The target was a putative bacterial pre-16S rRNA nuclease.

Target sequence: MTKPARLMALDVGSRRTGVAVSDELGLYAHARPALKGGSRALLDALPPLVANEAVDEVVVGLPLTLSGEDSPQTSATRAFVERLRERLDVPVTTWDERLSSVEAARYVPSGRHRDGTLDSAAAALLLQAVLDSRAGDPA

Starting binder: QEREELLRKIRRIFREAFREFFRIVISARKNGDGNPDTDRFLIRYFLRQLRVMLRKLRRLLRRLRQ

Folding the sequences together gives this model.
């Protein structure tokens, strides 16, 4: 009876952020065009995008080291999440990138594409792992 | 009725997935650096997502037949 929650995933980088959203059935993660710019630009662009896509929850990938320790990027991502929570009316959660499709995240070359296409593909793989986990589907 | 509505949603999901794939391929050709690892990643991404979609579709169609 209830409509599946619409999720958006973010793969935050220093210059670009990959974006993905789930479909209306909550089954498949679709890549969206990446967002350019750093934290300030993201905080300005995300509220209208979240509203326009009718997103019910934002999931931010958390780039932990393989040992589970924070890196400078991990700390920056956590700070961004707190600031994003202040801007949005929907929950913002994090997802441990070690638990998702690590293959894709590991193979995304940094700095090779200016439009962020690879970052958004990585965001879609991250979101797909979230959807499958919440549905109880095996990886 | 309900079956037809579900099939319309599934068809829309596939259409959007193929539009997404073409957008990625066009971007890769326009902004590509000639690195074959990038092309390999994109192919794996598409095939993996296609496999996921087909698995979920098969499950849904099995339910509709019951």
């Amino acid at each position: 009876m209830t409509k599946p929650a619409r999720l958006m995933a973010l793969d935050v980088g220093s210059r670009r952020t990959g974006v993905a959203v789930s479909d209306e059935l909550g089954l498949y993660a679709h890549a969206r065009p990446a967002l350019k710019g750093g934290s300030r630009a993201l905080l300005d662009a995300l509220p209208p995008l979240v509203a326009n896509e009718a997103v019910d929850e934002v999931v931010v990938g958390l780039p932990l080291t393989l040992s589970g320790e924070d890196s400078p990027q991990t700390s920056a991502t956590r700070a961004f999440v707190e600031r994003l929570r202040e801007r949005l009316d929907v929950p913002v959660t994090t997802w441990d990138e070690r638990l998702s499709s690590v293959e894709a995240a590991r193979y995304v070359p940094s700095g090779r594409h200016r439009d962020g296409t690879l970052d958004s593909a990585a965001a879609a793989l991250l979101l797909q792992a979230v959807l499958d986990s919440r549905a109880g589907d095996p990886a | 009725q309900e079956r037809e509505e579900l099939l319309r949603k599934i068809r829309r999901i596939f259409r959007e997935a193929f539009r997404e794939f073409f957008r990625i391929v066009i971007s890769a050709r326009k902004n590509g650096d000639g690195n074959p690892d990038t092309d390999r990643f994109l192919i794996r991404y598409f095939l993996r997502q296609l496999r996921v979609m087909l698995r979920k579709l098969r499950r849904l169609l099995r339910r509709l037949r019951q």

All structures and binding effects here were model predictions, and experiments might show otherwise.

## Candidate 1

The binder edits were I to A at position 13 and Y to L at position 45. I13 had touched target D23 and L25, and Y45 target A121, A124 and L125. The variant was predicted to bind far worse, and no reliable pose emerged. Shrinking side chains on both helices may have removed too much packing, though neither edit was isolated.

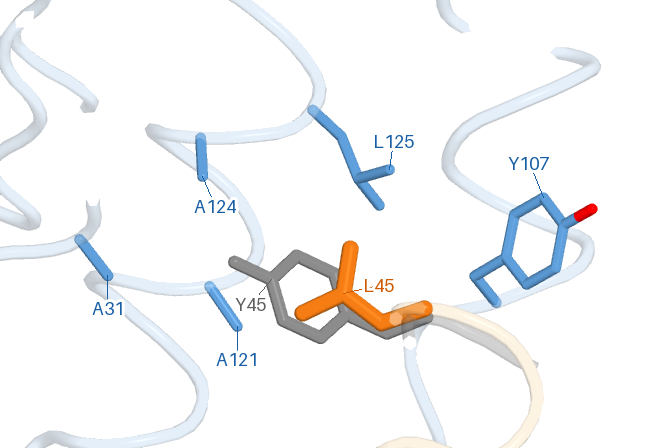
Y to L at position 45 near target A121, A124 and L125, with the old side chain gray, the new one orange and target residues blue. Throughout, dashed lines are the polar contacts of just the one model drawn; the text counts only contacts that most of the models share.

## Candidate 2

F to L at position 41 replaced a second-helix ring lying against target A104, V108, L118 and A121. This seemed to leave predicted affinity about where it was. Leucine touched target Y107 instead, perhaps a compensating hydrophobic contact. The edit was not kept.

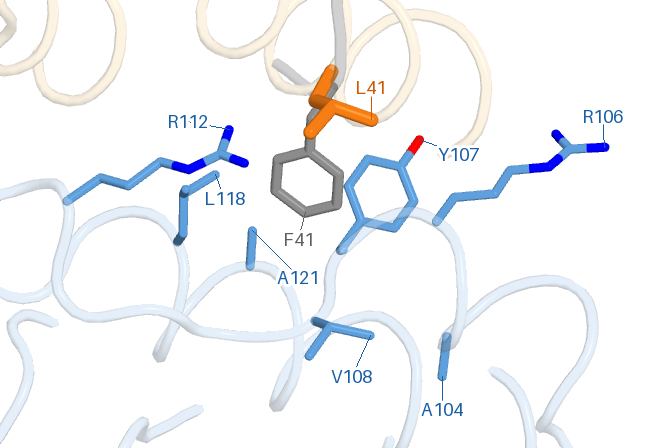
F to L at position 41, near target A104, Y107, V108 and L118.

## Candidate 3

R to K at position 59 altered a salt-bridge partner of target D137. Binding was expected to be on par with the running best. Lysine preserved the bridge, suggesting that either positive side chain sufficed. Arginine stayed.

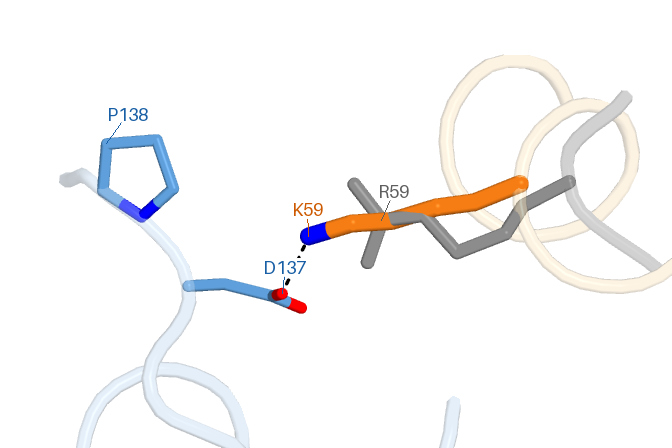
R to K at position 59, beside target D137 and P138.

## Candidate 4

I to F at position 13 enlarged a first-helix residue touching target D23 and L25. According to the prediction, the binder held the target no better or worse. The ring met target D23 and Y28, possibly offsetting lost salt bridges from binder R12 and E16. Isoleucine stayed.

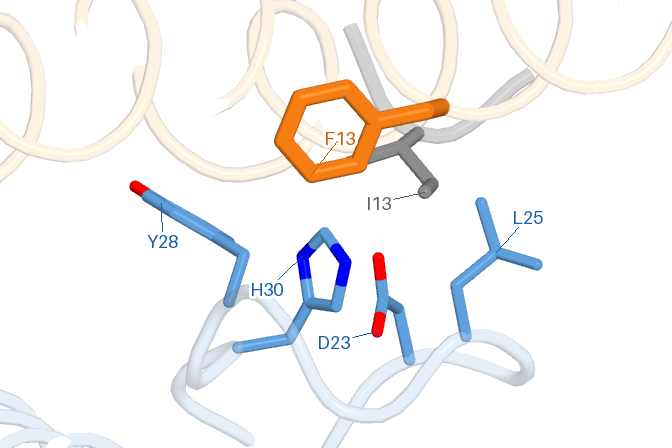
I to F at position 13, near target D23, L25 and Y28.

## Candidate 5

The edit was Q to F at position 49. Glutamine had touched target Y28 and L125 and hydrogen-bonded to the A29 backbone. The variant bound about equally in the model and was not kept. Phenylalanine touched only target Y28, but new packing by binder I24 and F41 may have compensated.

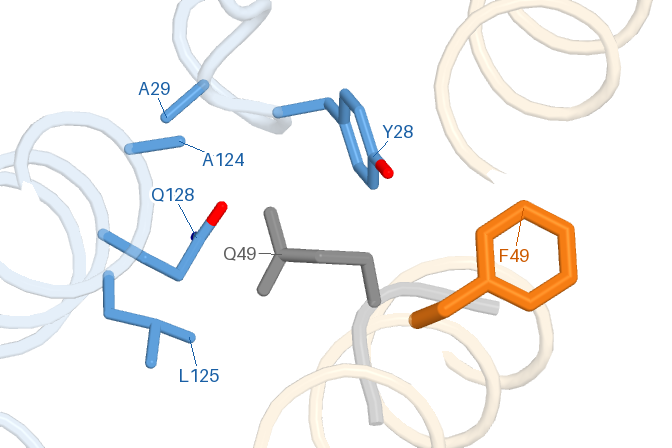
Q to F at position 49, near target Y28, A29 and L125.

## Candidate 6

A to S at position 17 accompanied K to R at position 56. A17 had touched target Y28, while K56 had touched target L27 and formed salt bridges with D132 and D137. The pair appeared to leave predicted affinity lower. Without a dependable pose, the cause remained unclear, and neither edit could be singled out.

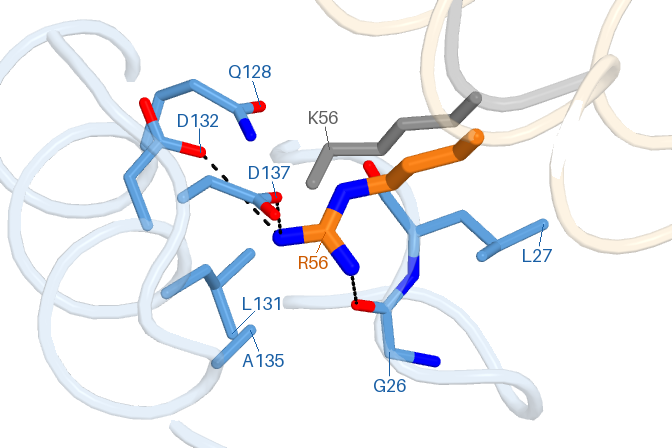
K to R at position 56, near target L27, D132 and D137.

## Candidate 7

V to A at position 52 trimmed a second-helix residue resting against target Q128. The variant was expected to bind more strongly than the running best. Alanine still reached Q128, while binder R48 and R55 gained packing against target S101 and D137, respectively. The smaller side chain may have let the helix settle closer. This became the running best.

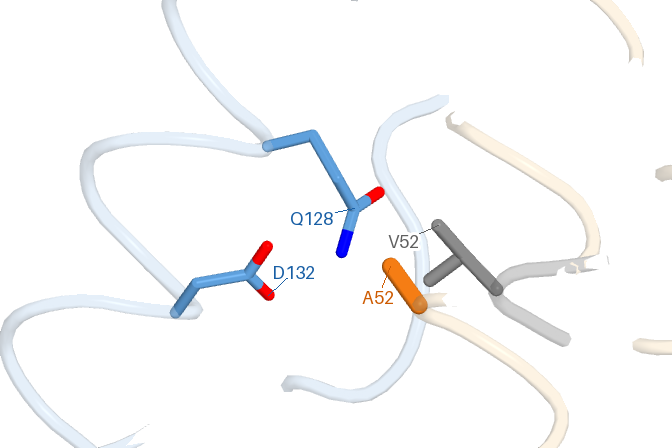
V to A at position 52, beside target Q128 and D132.

## Candidate 8

R to A at position 55 removed a long side chain lying against target D137 and P138. According to the prediction, the binder became worse at holding the target. Alanine made no lasting contact, probably lacking the reach, and offered no positive charge near the aspartate.

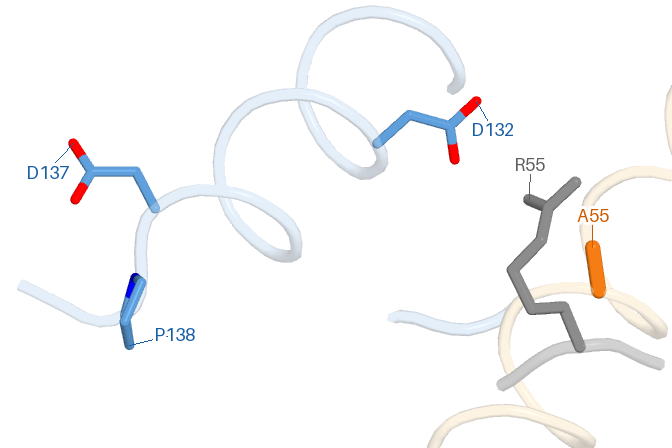
R to A at position 55, near target D137 and P138.

## Candidate 9

A to R at position 17 replaced a methyl group facing target Y28. The variant was predicted to bind far worse, and its placement was uncertain. A long, charged side chain plausibly could not fit against the tyrosine ring.

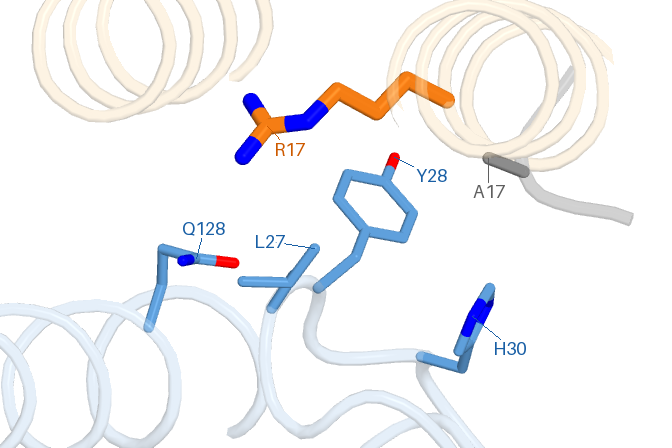
A to R at position 17, near target L27, Y28 and H30.

## Candidate 10

R to K at position 55 changed the residue touching target D137 and P138 while preserving its charge. This seemed to leave computed affinity lower. Lysine retained only the D137 contact. Together with the alanine result, this suggested that arginine's reach and broad tip mattered beyond charge alone.

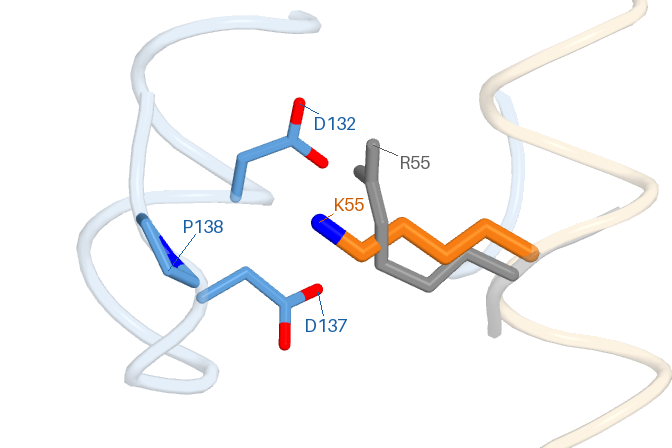
R to K at position 55, near target D137 and P138.

## Candidate 11

A to R at position 52 lengthened the residue touching target Q128. Weaker binding than the running best was expected. Arginine added a salt bridge to target D132, but binder Q49 lost its packing and hydrogen bond with Q128. As with valine, extra bulk here seemed unhelpful, even with a new charge pair.

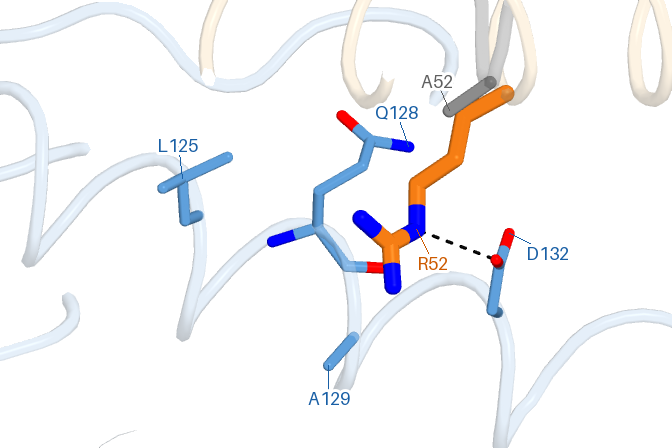
A to R at position 52, near target Q128 and D132.

## Candidate 12

The edit was Q to V at position 49. Glutamine had touched target Y28, L125 and Q128, hydrogen-bonding to Q128 and the A29 backbone. In the prediction, the binder held the target less well. Valine reached only Y28, and perhaps lacked the bulk that had let phenylalanine compensate for lost contacts.

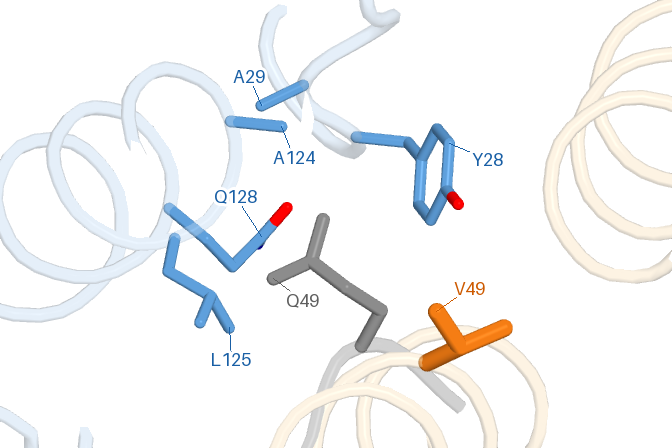
Q to V at position 49, near target Y28, L125 and Q128.

## Candidate 13

N to T at position 35 accompanied Y to P at position 45. N35, in the binder's loop, had grazed target P109, and Y45 had covered target A121, A124 and L125. The variant was predicted to bind better, and both edits joined the running best. T35 had no stable partner, P45 touched target L125, and binder F46 reached target Y28. Proline usually disturbs helices and may have reseated this one, but neither edit could be credited alone.

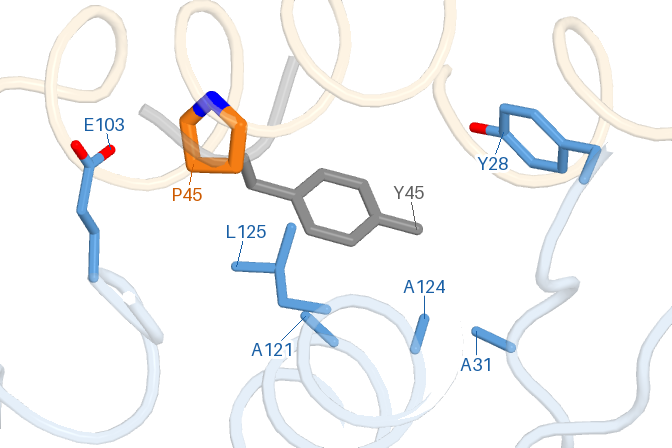
Y to P at position 45, near target A121, A124 and L125.

## Candidate 14

L to Y at position 60 changed a residue with no consistent target contact. The edit appeared to leave modelled affinity lower. Tyrosine reached target M1, but binder F46 left target Y28 and binder A52 left target Q128. The peripheral contact may have come at the expense of central packing.

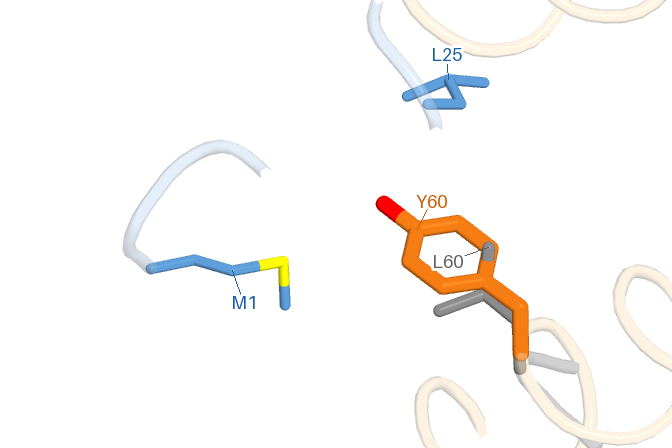
L to Y at position 60, near target M1 and L25.

## Candidate 15

D to E at position 33 lengthened a loop residue that only brushed target R112 and H113. Far weaker binding than the running best was expected. Glutamate found no regular partner, and binder N31 lost its hydrogen bond to target H113. Loop shape may have mattered, though the residue's own contacts did not explain so large a drop.

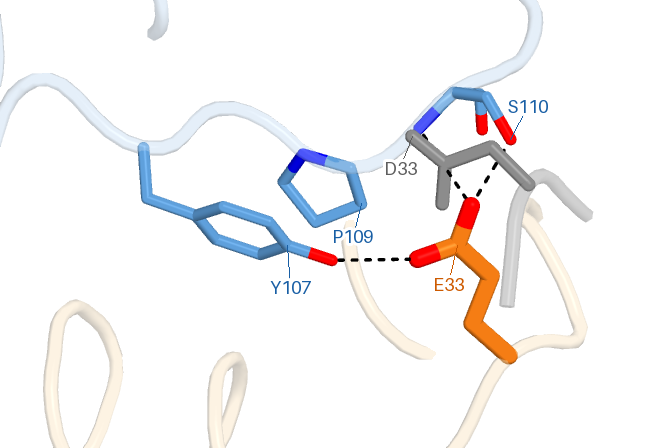
D to E at position 33, near target Y107, P109 and S110, with the old binder laid onto the new pose.

## Candidate 16

Q to M at position 49 replaced the glutamine that touched target Y28, L125 and Q128 and hydrogen-bonded to A29 and Q128. According to the prediction, the binder became far better at holding the target. Methionine packed against target Y28, A124, L125 and Q128. Elsewhere, binder E20 gained a hydrogen bond to target Y28, and binder R23 a salt bridge to target D115. A flexible, nonpolar chain probably filled this largely hydrophobic patch better than short valine or rigid phenylalanine, although those were tried in earlier backgrounds. The edit was carried forward.

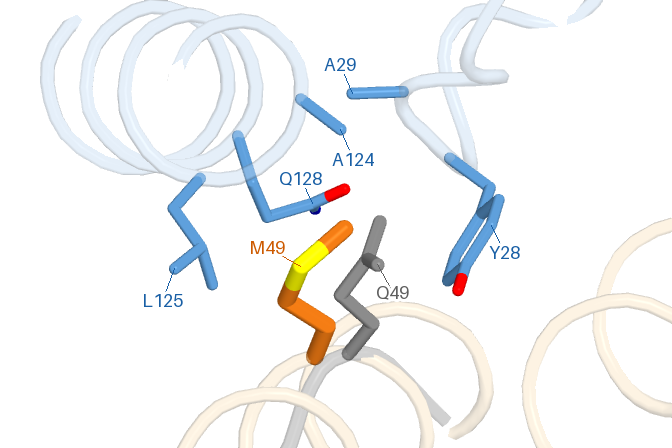
Q to M at position 49, near target Y28, A124, L125 and Q128.

## Candidate 17

T to V at position 38 exchanged a hydroxyl for a methyl group. Threonine had touched target Y107 and V108 and hydrogen-bonded to the V108 backbone. The variant bound far worse in the model. Valine touched only V108, and the binder shifted. Since the two side chains are similar in size, the missing hydrogen bond was the likely cause.

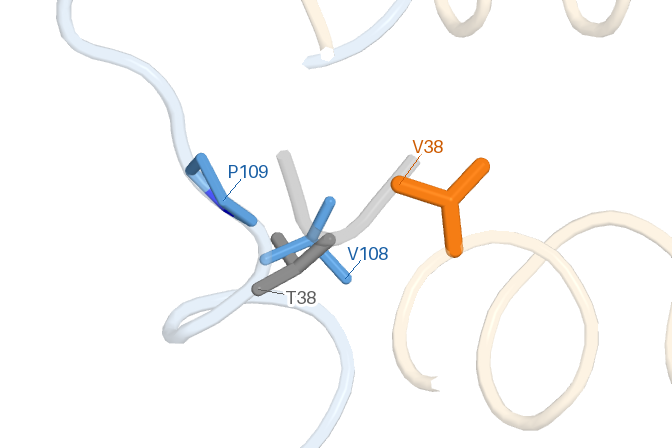
T to V at position 38, near target V108 and P109, with the old binder laid onto the new pose.

## Candidate 18

T to V at position 38 was combined with P to Y at position 45. T38 had held target Y107 and V108, and P45 had touched target E103 and L125. The pair seemed to leave predicted affinity lower. In a shifted pose, V38 met target P109 and L118, and Y45 met target A121 and L125. The loss was smaller than with valine alone, so tyrosine's packing may have partly compensated for the missing hydrogen bond.

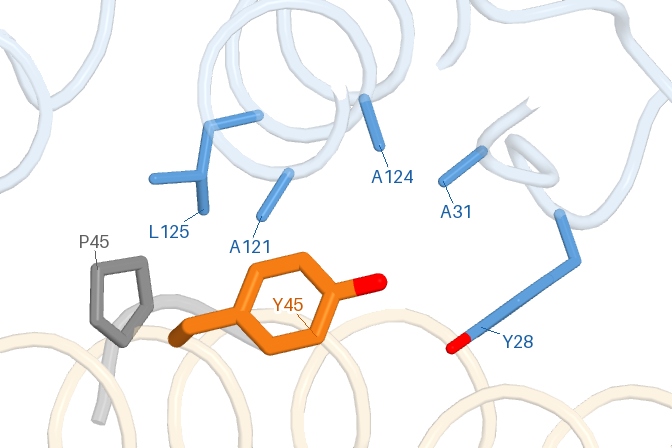
P to Y at position 45, near target A121 and L125, with the old binder laid onto the new pose.

## The overall best

Candidate 16 was the overall best, with predicted binding far better than the start. It carried T35, P45, M49 and A52.

Final binder: QEREELLRKIRRIFREAFREFFRIVISARKNGDGTPDTDRFLIRPFLRMLRAMLRKLRRLLRRLRQ

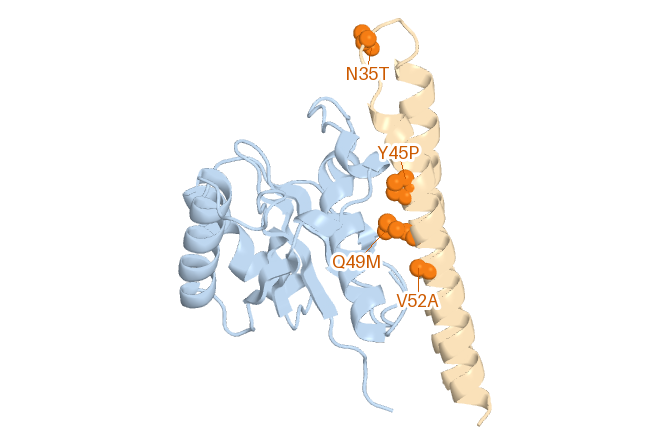
The final complex, with the target pale blue, the binder pale orange and side chains that differ from the start as orange spheres.

At the centre of the interface, the predictions favored flexible, hydrophobic methionine at binder position 49, against target Y28, A124 and L125, and small side chains at positions 17 and 52, facing target Y28 and Q128. At one end of the second helix they favored threonine at 38, bonded to the target V108 backbone. At the other, binder R55, K56 and R59 met the target's acidic D132 and D137 patch, with arginine preferred at 55 and lysine tolerated at 59. Binder T35 and P45 were supported only as a pair, while positions 13 and 41 each tolerated another sizeable hydrophobic residue.

The predictions argued against arginine at binder positions 17 and 52, valine at 38 and 49, shorter side chains at 55, tyrosine at 60, and even the modest change from aspartate to glutamate at loop position 33.